Editing a minibinder against a ribosomal subunit interface protein

The target is a ribosomal subunit interface protein from Alphaproteobacteria, possibly a single domain of it: MQVILHNHDAVHGFESAQEFAEDVLGRALKGKSDKLTRVEIWISDENSHKGGADDKRCSMEAHPKGRKPVGVKNFAADIPAAIRGAATKLSHALEHELRK

The starting binder has 94 residues: HEEEEEEEEEEEEEREARRQFAKIMIRRTRKYARKLEKNYKKMTPKQKRRFRRILRFFRENEGKGFTFADVEKLYDLFYRLLKEVEEEMRRRRQ

This is the structural model for those sequences.
């Protein structure tokens, strides 16, 4: 399972975010990772018009072998919380999808 | 009561995620600072002043604990300075 963080320009400490995402997904997708080819990740700031504290968005797209991709989004106040929440949502979505 | 327990677990997971990320960023920040110290003599006077200013801020806050924003700022400041120093050294070898 390959982990790919795309949007370098939107992420302070990109190398640290990549390492953190790999650690978090390795734990969240334990037992599922051999059924996936890759997980793609995008992180961005929300528009200032939102006005809230949860202005970091993390989107993840998992690619199961022989099945359609599974995508999730998570919003949080900071990058690690956004990544952690997205990974949890992705784990739950994959459990549902892989049951079919 | 079950909903409160789930919310408390989610908040603790977020706090743990922040702690883990901060540990990664601090470790990388220390690595960049050590690389800069090793190459201190090769820095320009302006780069040396930047390095000392950033290092002073890092050391002043190390015992007090860092906010997440402080960790991000320190990481970026050391990283950018290191890239400038490395590029300058590469150009001098040419």
């Amino acid at each position: 399972m390959q982990v790919i963080l795309h949007n370098h320009d939107a992420v302070h400490g990109f190398e640290s975010a990549q390492e953190f995402a790999e650690d978090v997904l390795g734990r969240a997708l334990k037992g599922k990772s051999d059924k996936l080819t890759r997980v793609e990740i995008w992180i961005s700031d929300e528009n200032s018009h939102k006005g809230g504290a949860d202005d970091k968005r993390c989107s993840m797209e998992a690619h199961p072998k022989g099945r359609k991709p599974v995508g999730v989004k998570n919003f949080a106040a900071d990058i690690p919380a956004a990544i952690r929440g997205a990974a949890t949502k992705l784990s739950h979505a994959l459990e549902h999808e892989l049951r079919k | 009561h079950e909903e409160e327990e789930e919310e408390e677990e989610e908040e603790e997971e977020e706090r743990e995620a922040r702690r883990q990320f901060a540990k990664i960023m601090i470790r990388r920040t220390r690595k960049y600072a050590r690389k800069l110290e090793k190459n201190y003599k090769k820095m320009t006077p302006k780069q040396k002043r930047r390095f000392r200013r950033i290092l002073r801020f890092f050391r002043e806050n190390e015992g007090k604990g860092f906010t997440f924003a402080d960790v991000e700022k320190l990481y970026d400041l050391f990283y950018r300075l290191l890239k400038e120093v490395e590029e300058e050294m590469r150009r001098r070898r040419q």

The site on the target includes a loop around His12, a helix running from Glu15 through Phe20 to Arg27, and a second patch from Asp78 to Arg84. The binder faces it with its first and third helices. All structures and binding outcomes here are model predictions, not experimental findings. Each variant is compared with the parent, the best design so far, and edits are always in the binder.

1. What do F21M, I24Y, R28I and E72D do together? Phe21 and Ile24 pack on target Ser16 and Phe20, Arg28 forms salt bridges with target Glu15 and Glu19, and Glu72 has no steady partner. The variant ranks worse. It has no reliable pose, and no single edit can be blamed.

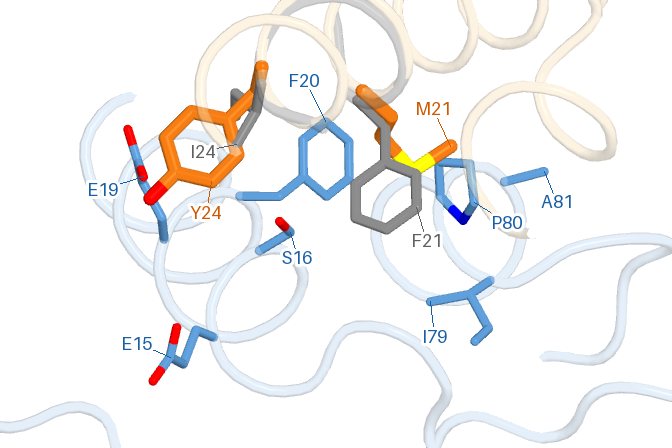
F21M and I24Y overlaid on the parent's pose near target Ser16, Phe20 and Pro80, with old side chains gray, new ones orange and target residues blue. The close-ups each come from a single predicted structure, whose polar contacts are dashed; the text follows the consensus of the predictions, so the two can differ.

2. What about A17V, where the alanine lies against target Pro80 and Arg84? This ranks worse than the parent. Its placement is uncertain, but a branched valine may be too bulky for so close an approach.

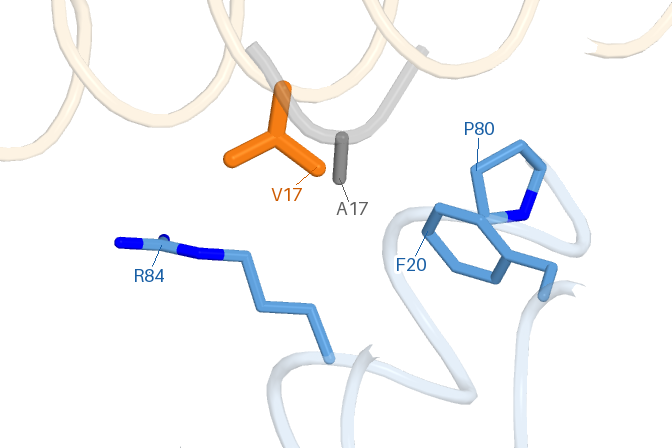
A17V beside target Phe20, Pro80 and Arg84.

3. How does R28L fare? Besides its salt bridges, Arg28 packs against target Glu15 and Ser16. The design ranks worse. No dependable pose emerges; leucine cannot pair with the glutamates, which may matter in this parent.

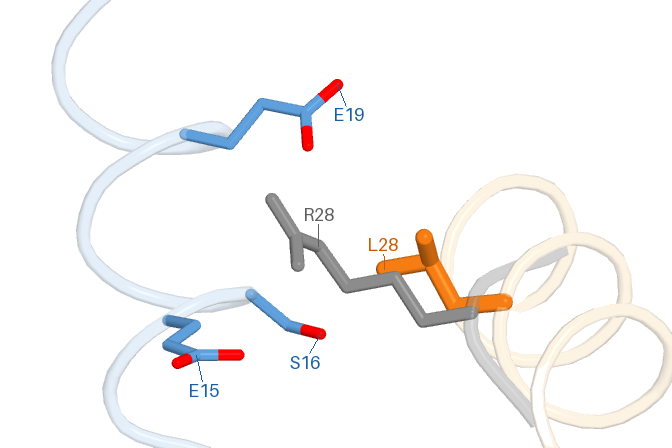
R28L overlaid on the parent's pose, with target Glu15, Ser16 and Glu19.

4. What follows from adding a hydroxyl with F21Y? Phe21 sits among target Ser16, Ala17, Phe20 and Pro80. The variant ranks better and becomes the parent. Tyr21 keeps those neighbors and also reaches target Ile79, so the longer side chain probably fills the space between the target's helices more fully.

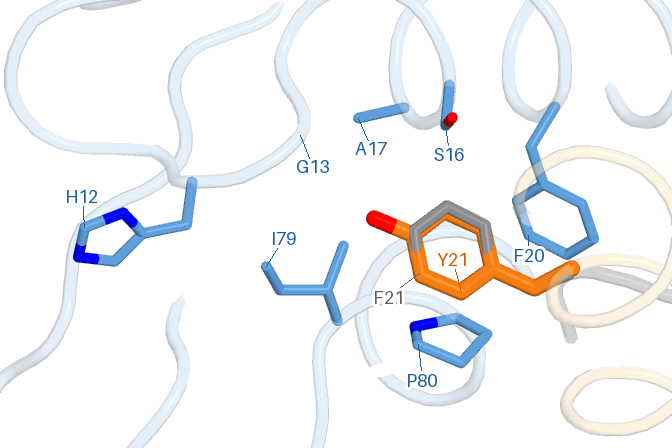
F21Y among target Ser16, Ala17, Phe20, Ile79 and Pro80.

5. How do E13A, E14K, R28F and F68Y combine? Glu13 grazes target Arg84, Glu14 rests on target Ala81, Arg28 pairs with target Glu15 and Glu19, and Phe68 packs on target Pro80. Together they rank far worse. The model cannot place this binder with confidence, leaving the cause unresolved.

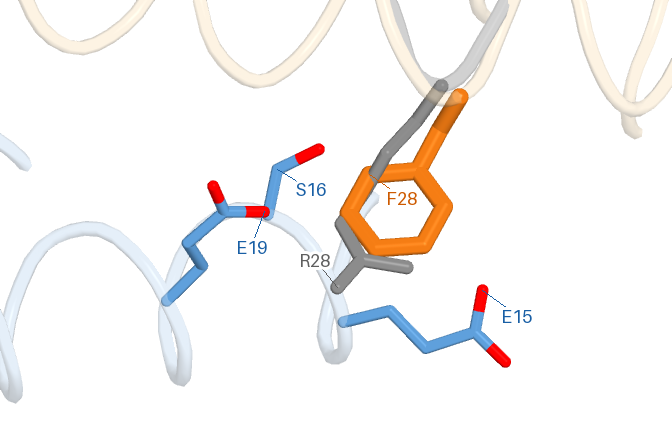
R28F overlaid on the parent's pose near target Glu15, Ser16 and Glu19.

6. What does A17S do at the position facing target Pro80 and Arg84? It ranks worse. Ser17 touches target Phe20 instead, and binder Glu14 loses target Ala81, although binder Glu13 gains a salt bridge to target Arg84. Taken with the valine result, this suggests the spot favors a side chain both small and nonpolar.

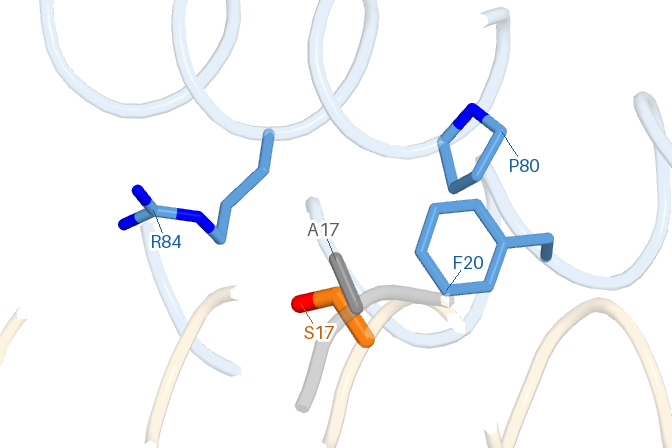
A17S with target Phe20, Pro80 and Arg84.

7. What happens when E14A accompanies R28L? Glu14 packs on target Ala81, while Arg28 bonds to target Glu15 and Glu19. The pair ranks better and is carried forward. Ala14 only brushes target Ala81, and Leu28 keeps the packing on target Glu15 and Ser16. Binder Lys31 now makes a salt bridge to target Glu15, and binder Tyr21 and Tyr75 hydrogen bond to target Ser16. Since R28L alone ranked worse earlier, its effect probably depends on Tyr21, Ala14 or both.

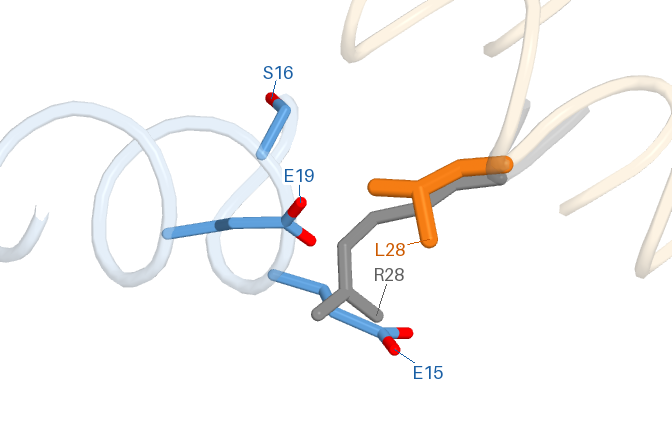
R28L next to target Glu15, Ser16 and Glu19.

8. What comes of Y32L, given that Tyr32 hydrogen bonds to target Glu15? The result ranks worse. Leu32 finds no lasting contact. Binder Met25 gains packing on target Ser16, but the bonds from binder Lys31, Tyr75 and Gln20 to target Glu15, Ser16 and Arg84, respectively, disappear. The tyrosine may help steady a wider polar network.

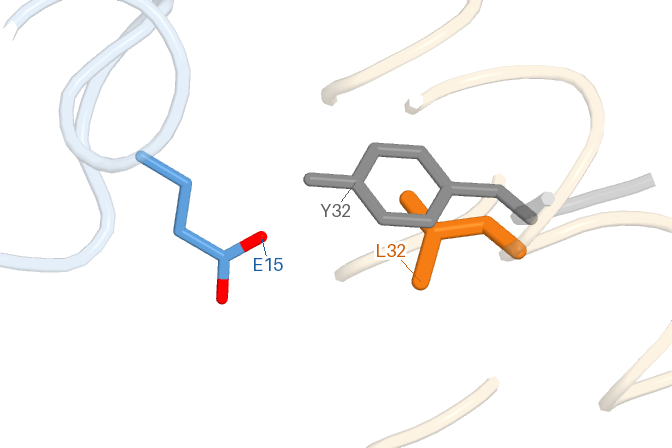
Y32L near target Glu15.

9. And M25Q, at a methionine that only skims target Ser16? This variant ranks better, making it the new parent. Gln25 touches that serine just as lightly, while binder Tyr32 adds packing on target Glu15. An amide may suit these polar surroundings, though the contacts explain little.

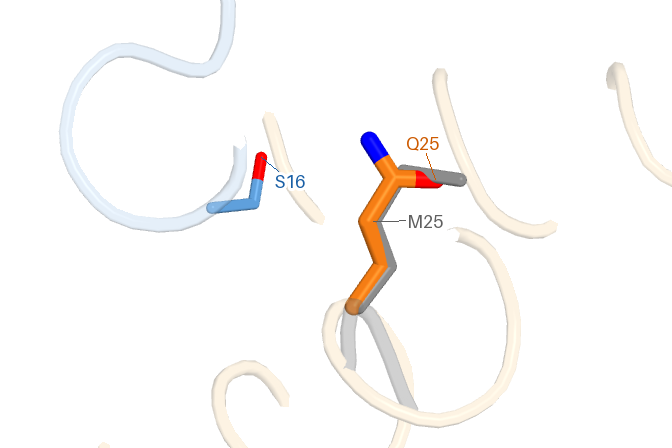
M25Q beside target Ser16.

10. What is the effect of E13A alone, where the glutamate grazes target Arg84? It ranks about the same, and the parent stays. Ala13 packs on that arginine, but binder Gln20 loses its hydrogen bond to it, so the two changes may cancel.

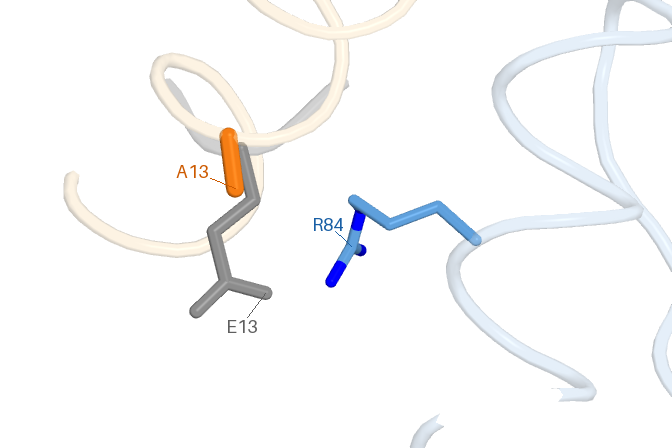
E13A beside target Arg84.

11. How does the binder respond to A14L, E16F, Y75F and Y79W? Ala14, Glu16 and Tyr79 lightly touch target Ala81, Arg84 and His12, respectively; Tyr75 packs on target Gly13 and Ser16 and bonds to the serine's backbone. The set ranks far worse. The pose shifts: Phe75 moves to target Phe14, Phe20 and Pro80, Trp79 lies along target Ser16 to Asp23, and Leu14 and Phe16 have no steady partners. Binder Ala17 loses target Pro80, and binder Gln20 loses target Phe20 and Arg84. Added bulk and the missing hydroxyl could both contribute.

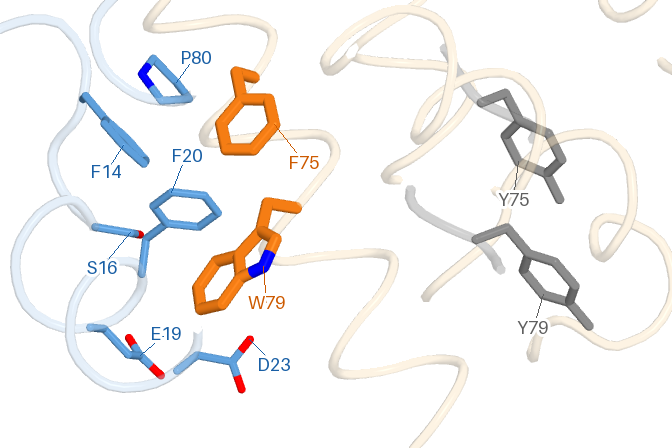
Y75F and Y79W, with the old binder overlaid on the new pose, near target Phe14, Ser16, Phe20 and Pro80.

12. Where do E13S, Q25I, Y32L and D76N lead? Glu13, Gln25 and Asp76 make glancing contact with target Arg84, Ser16 and His12, respectively, and Tyr32 bonds to and packs on target Glu15. This variant ranks far worse. Its pose is unreliable. Y32L already did poorly alone and is a plausible contributor, but the other edits may share the blame.

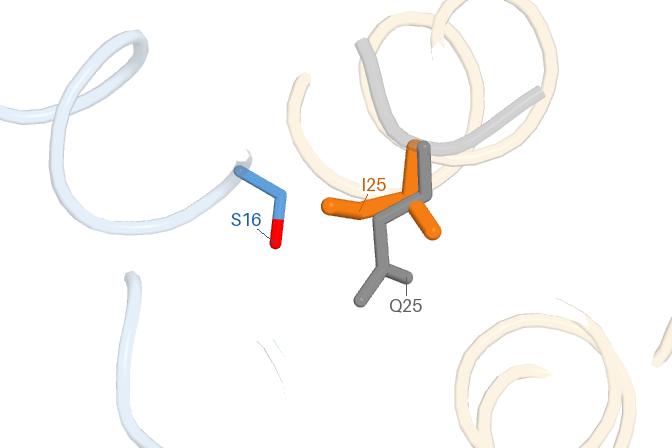
Q25I overlaid on the parent's pose beside target Ser16.

13. What about H1N, K42D, A69E and Y79S? Of the old residues, only Tyr79 meets the target, and only faintly, at His12. The combination ranks better, and all four edits are kept. Ser79 stays just within reach of target His12, the others remain off the interface, and binder Tyr32 loses its packing on target Glu15. The contacts do not account for the gain.

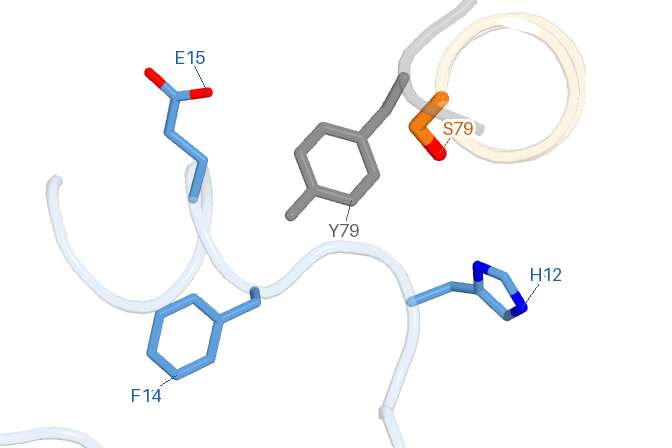
Y79S near target His12, Phe14 and Glu15.

14. How do K23R, F57E, D70S and the reversal S79Y compare? Ser79 brushes target His12; the other positions have no steady contact. The variant ranks level with the parent and is set aside. None of the new residues engages the target. Binder Gln25 gains a hydrogen bond and packing at target Ser16, and binder Phe68 reaches target Asp78, without apparent benefit.

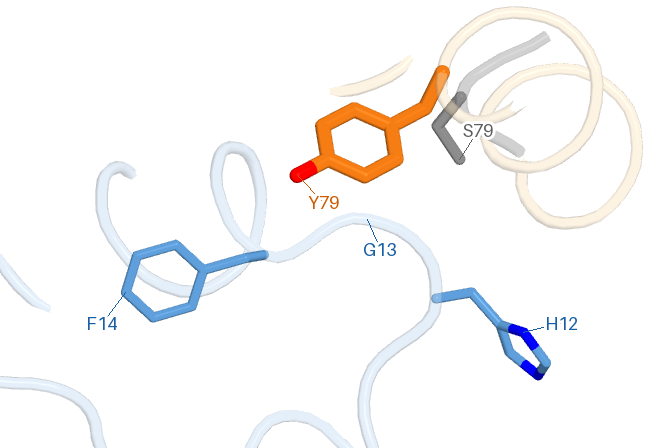
S79Y near target His12, Gly13 and Phe14.

15. What does E8L do at a position with no regular target contact? The ranking is essentially unchanged, so Glu8 remains. Leu8 also stays clear of the target, which probably explains the indifference, although binder Lys83 now touches target Val11.

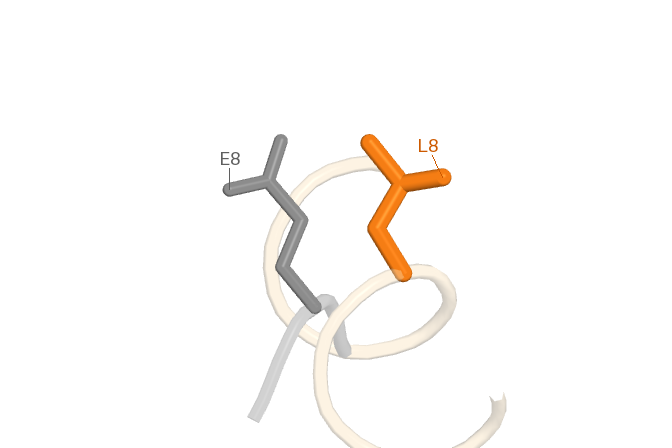
E8L, with no target residue close enough to draw.

16. What results from E13A, Y21F, K41G and D42E? Glu13 has a backbone hydrogen bond with target Arg84, Tyr21 bonds to target Ser16 while packing between the target's helices, and Lys41 and Asp42 lie off the interface. The variant ranks about the same and is not kept. Phe21 loses the hydrogen bond and target Ala17 and Ile79, while Ala13 packs on target Arg84 and binder Glu10 forms a salt bridge with it. Gains there may offset the losses at position 21.

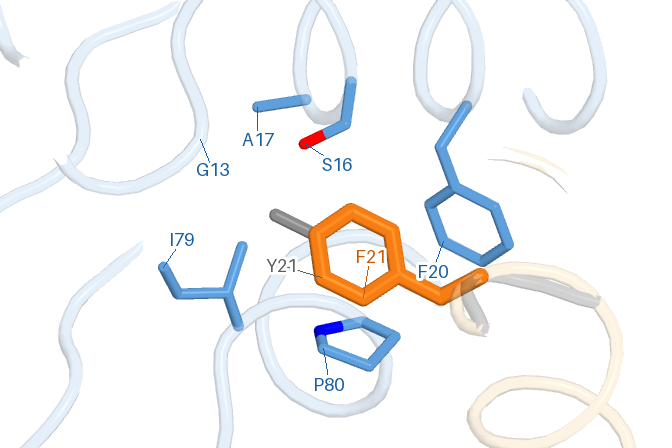
Y21F among target Ser16, Ala17, Phe20, Ile79 and Pro80.

17. How does E13A fare alongside F57E, R59K and D70S? Glu13 has its backbone hydrogen bond with target Arg84, and the other three make no steady contact. This set ranks better and replaces the parent. Ala13 packs on target Arg84, binder Phe68 gains packing on target Asp78 and Pro80, and the other edited residues stay off the interface. Closer packing on this patch may help, but no edit can take sole credit: E13A, F57E and D70S all appeared in variants that merely tied.

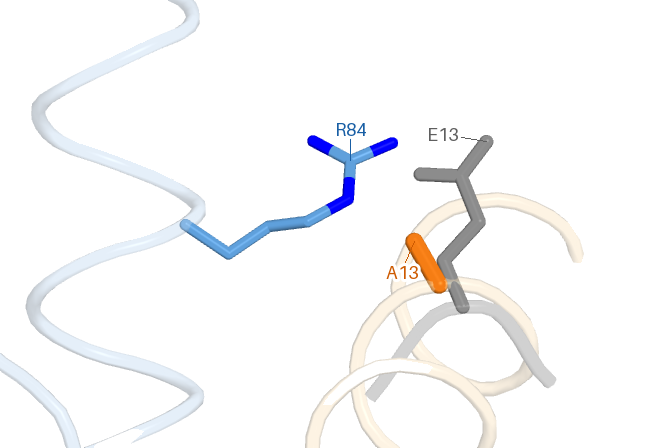
E13A with target Arg84.

That last variant is the best overall, and it ranks far better than the start, with a confidently predicted interface: NEEEEEEEEEEEAAREARRQYAKIQIRLTRKYARKLEKNYKDMTPKQKRRFRRILREFKENEGKGFTFESVEKLYDLFSRLLKEVEEEMRRRRQ

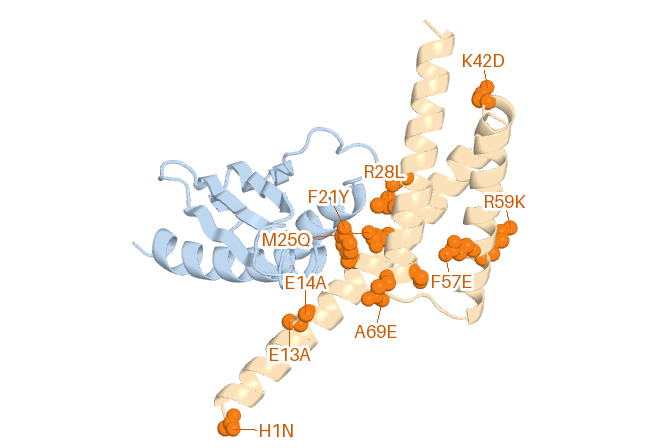
The final complex, with the target pale blue, the binder pale orange and side chains that differ from the start as orange spheres.

The predictions favor an aromatic residue at binder position 21, between target Ser16, Phe20, Ile79 and Pro80. Tyrosine has the best support, though phenylalanine ties in one combination. Binder Gln20 and Ile24 also cover target Phe20. Facing target Pro80 and Arg84, position 17 does best as alanine. Binder Ala13 and Phe68 pack on the same patch, and binder Arg18 pairs with target Asp78.

Around target His12, Glu15 and Ser16, the predictions favor polar partners: Tyr32 and Tyr75 for hydrogen bonds, Lys31 for a salt bridge, and glutamine over methionine at position 25. Binder Arg27 pairs with target Glu19, while Ser79, Leu82 and Glu86 meet target His12. Leucine at position 28 succeeds only in the company of Tyr21 and Ala14.

The changes to avoid, by these predictions, are valine or serine at position 17, leucine at position 32, and loading several bulky hydrophobic residues onto the edge of the interface at once.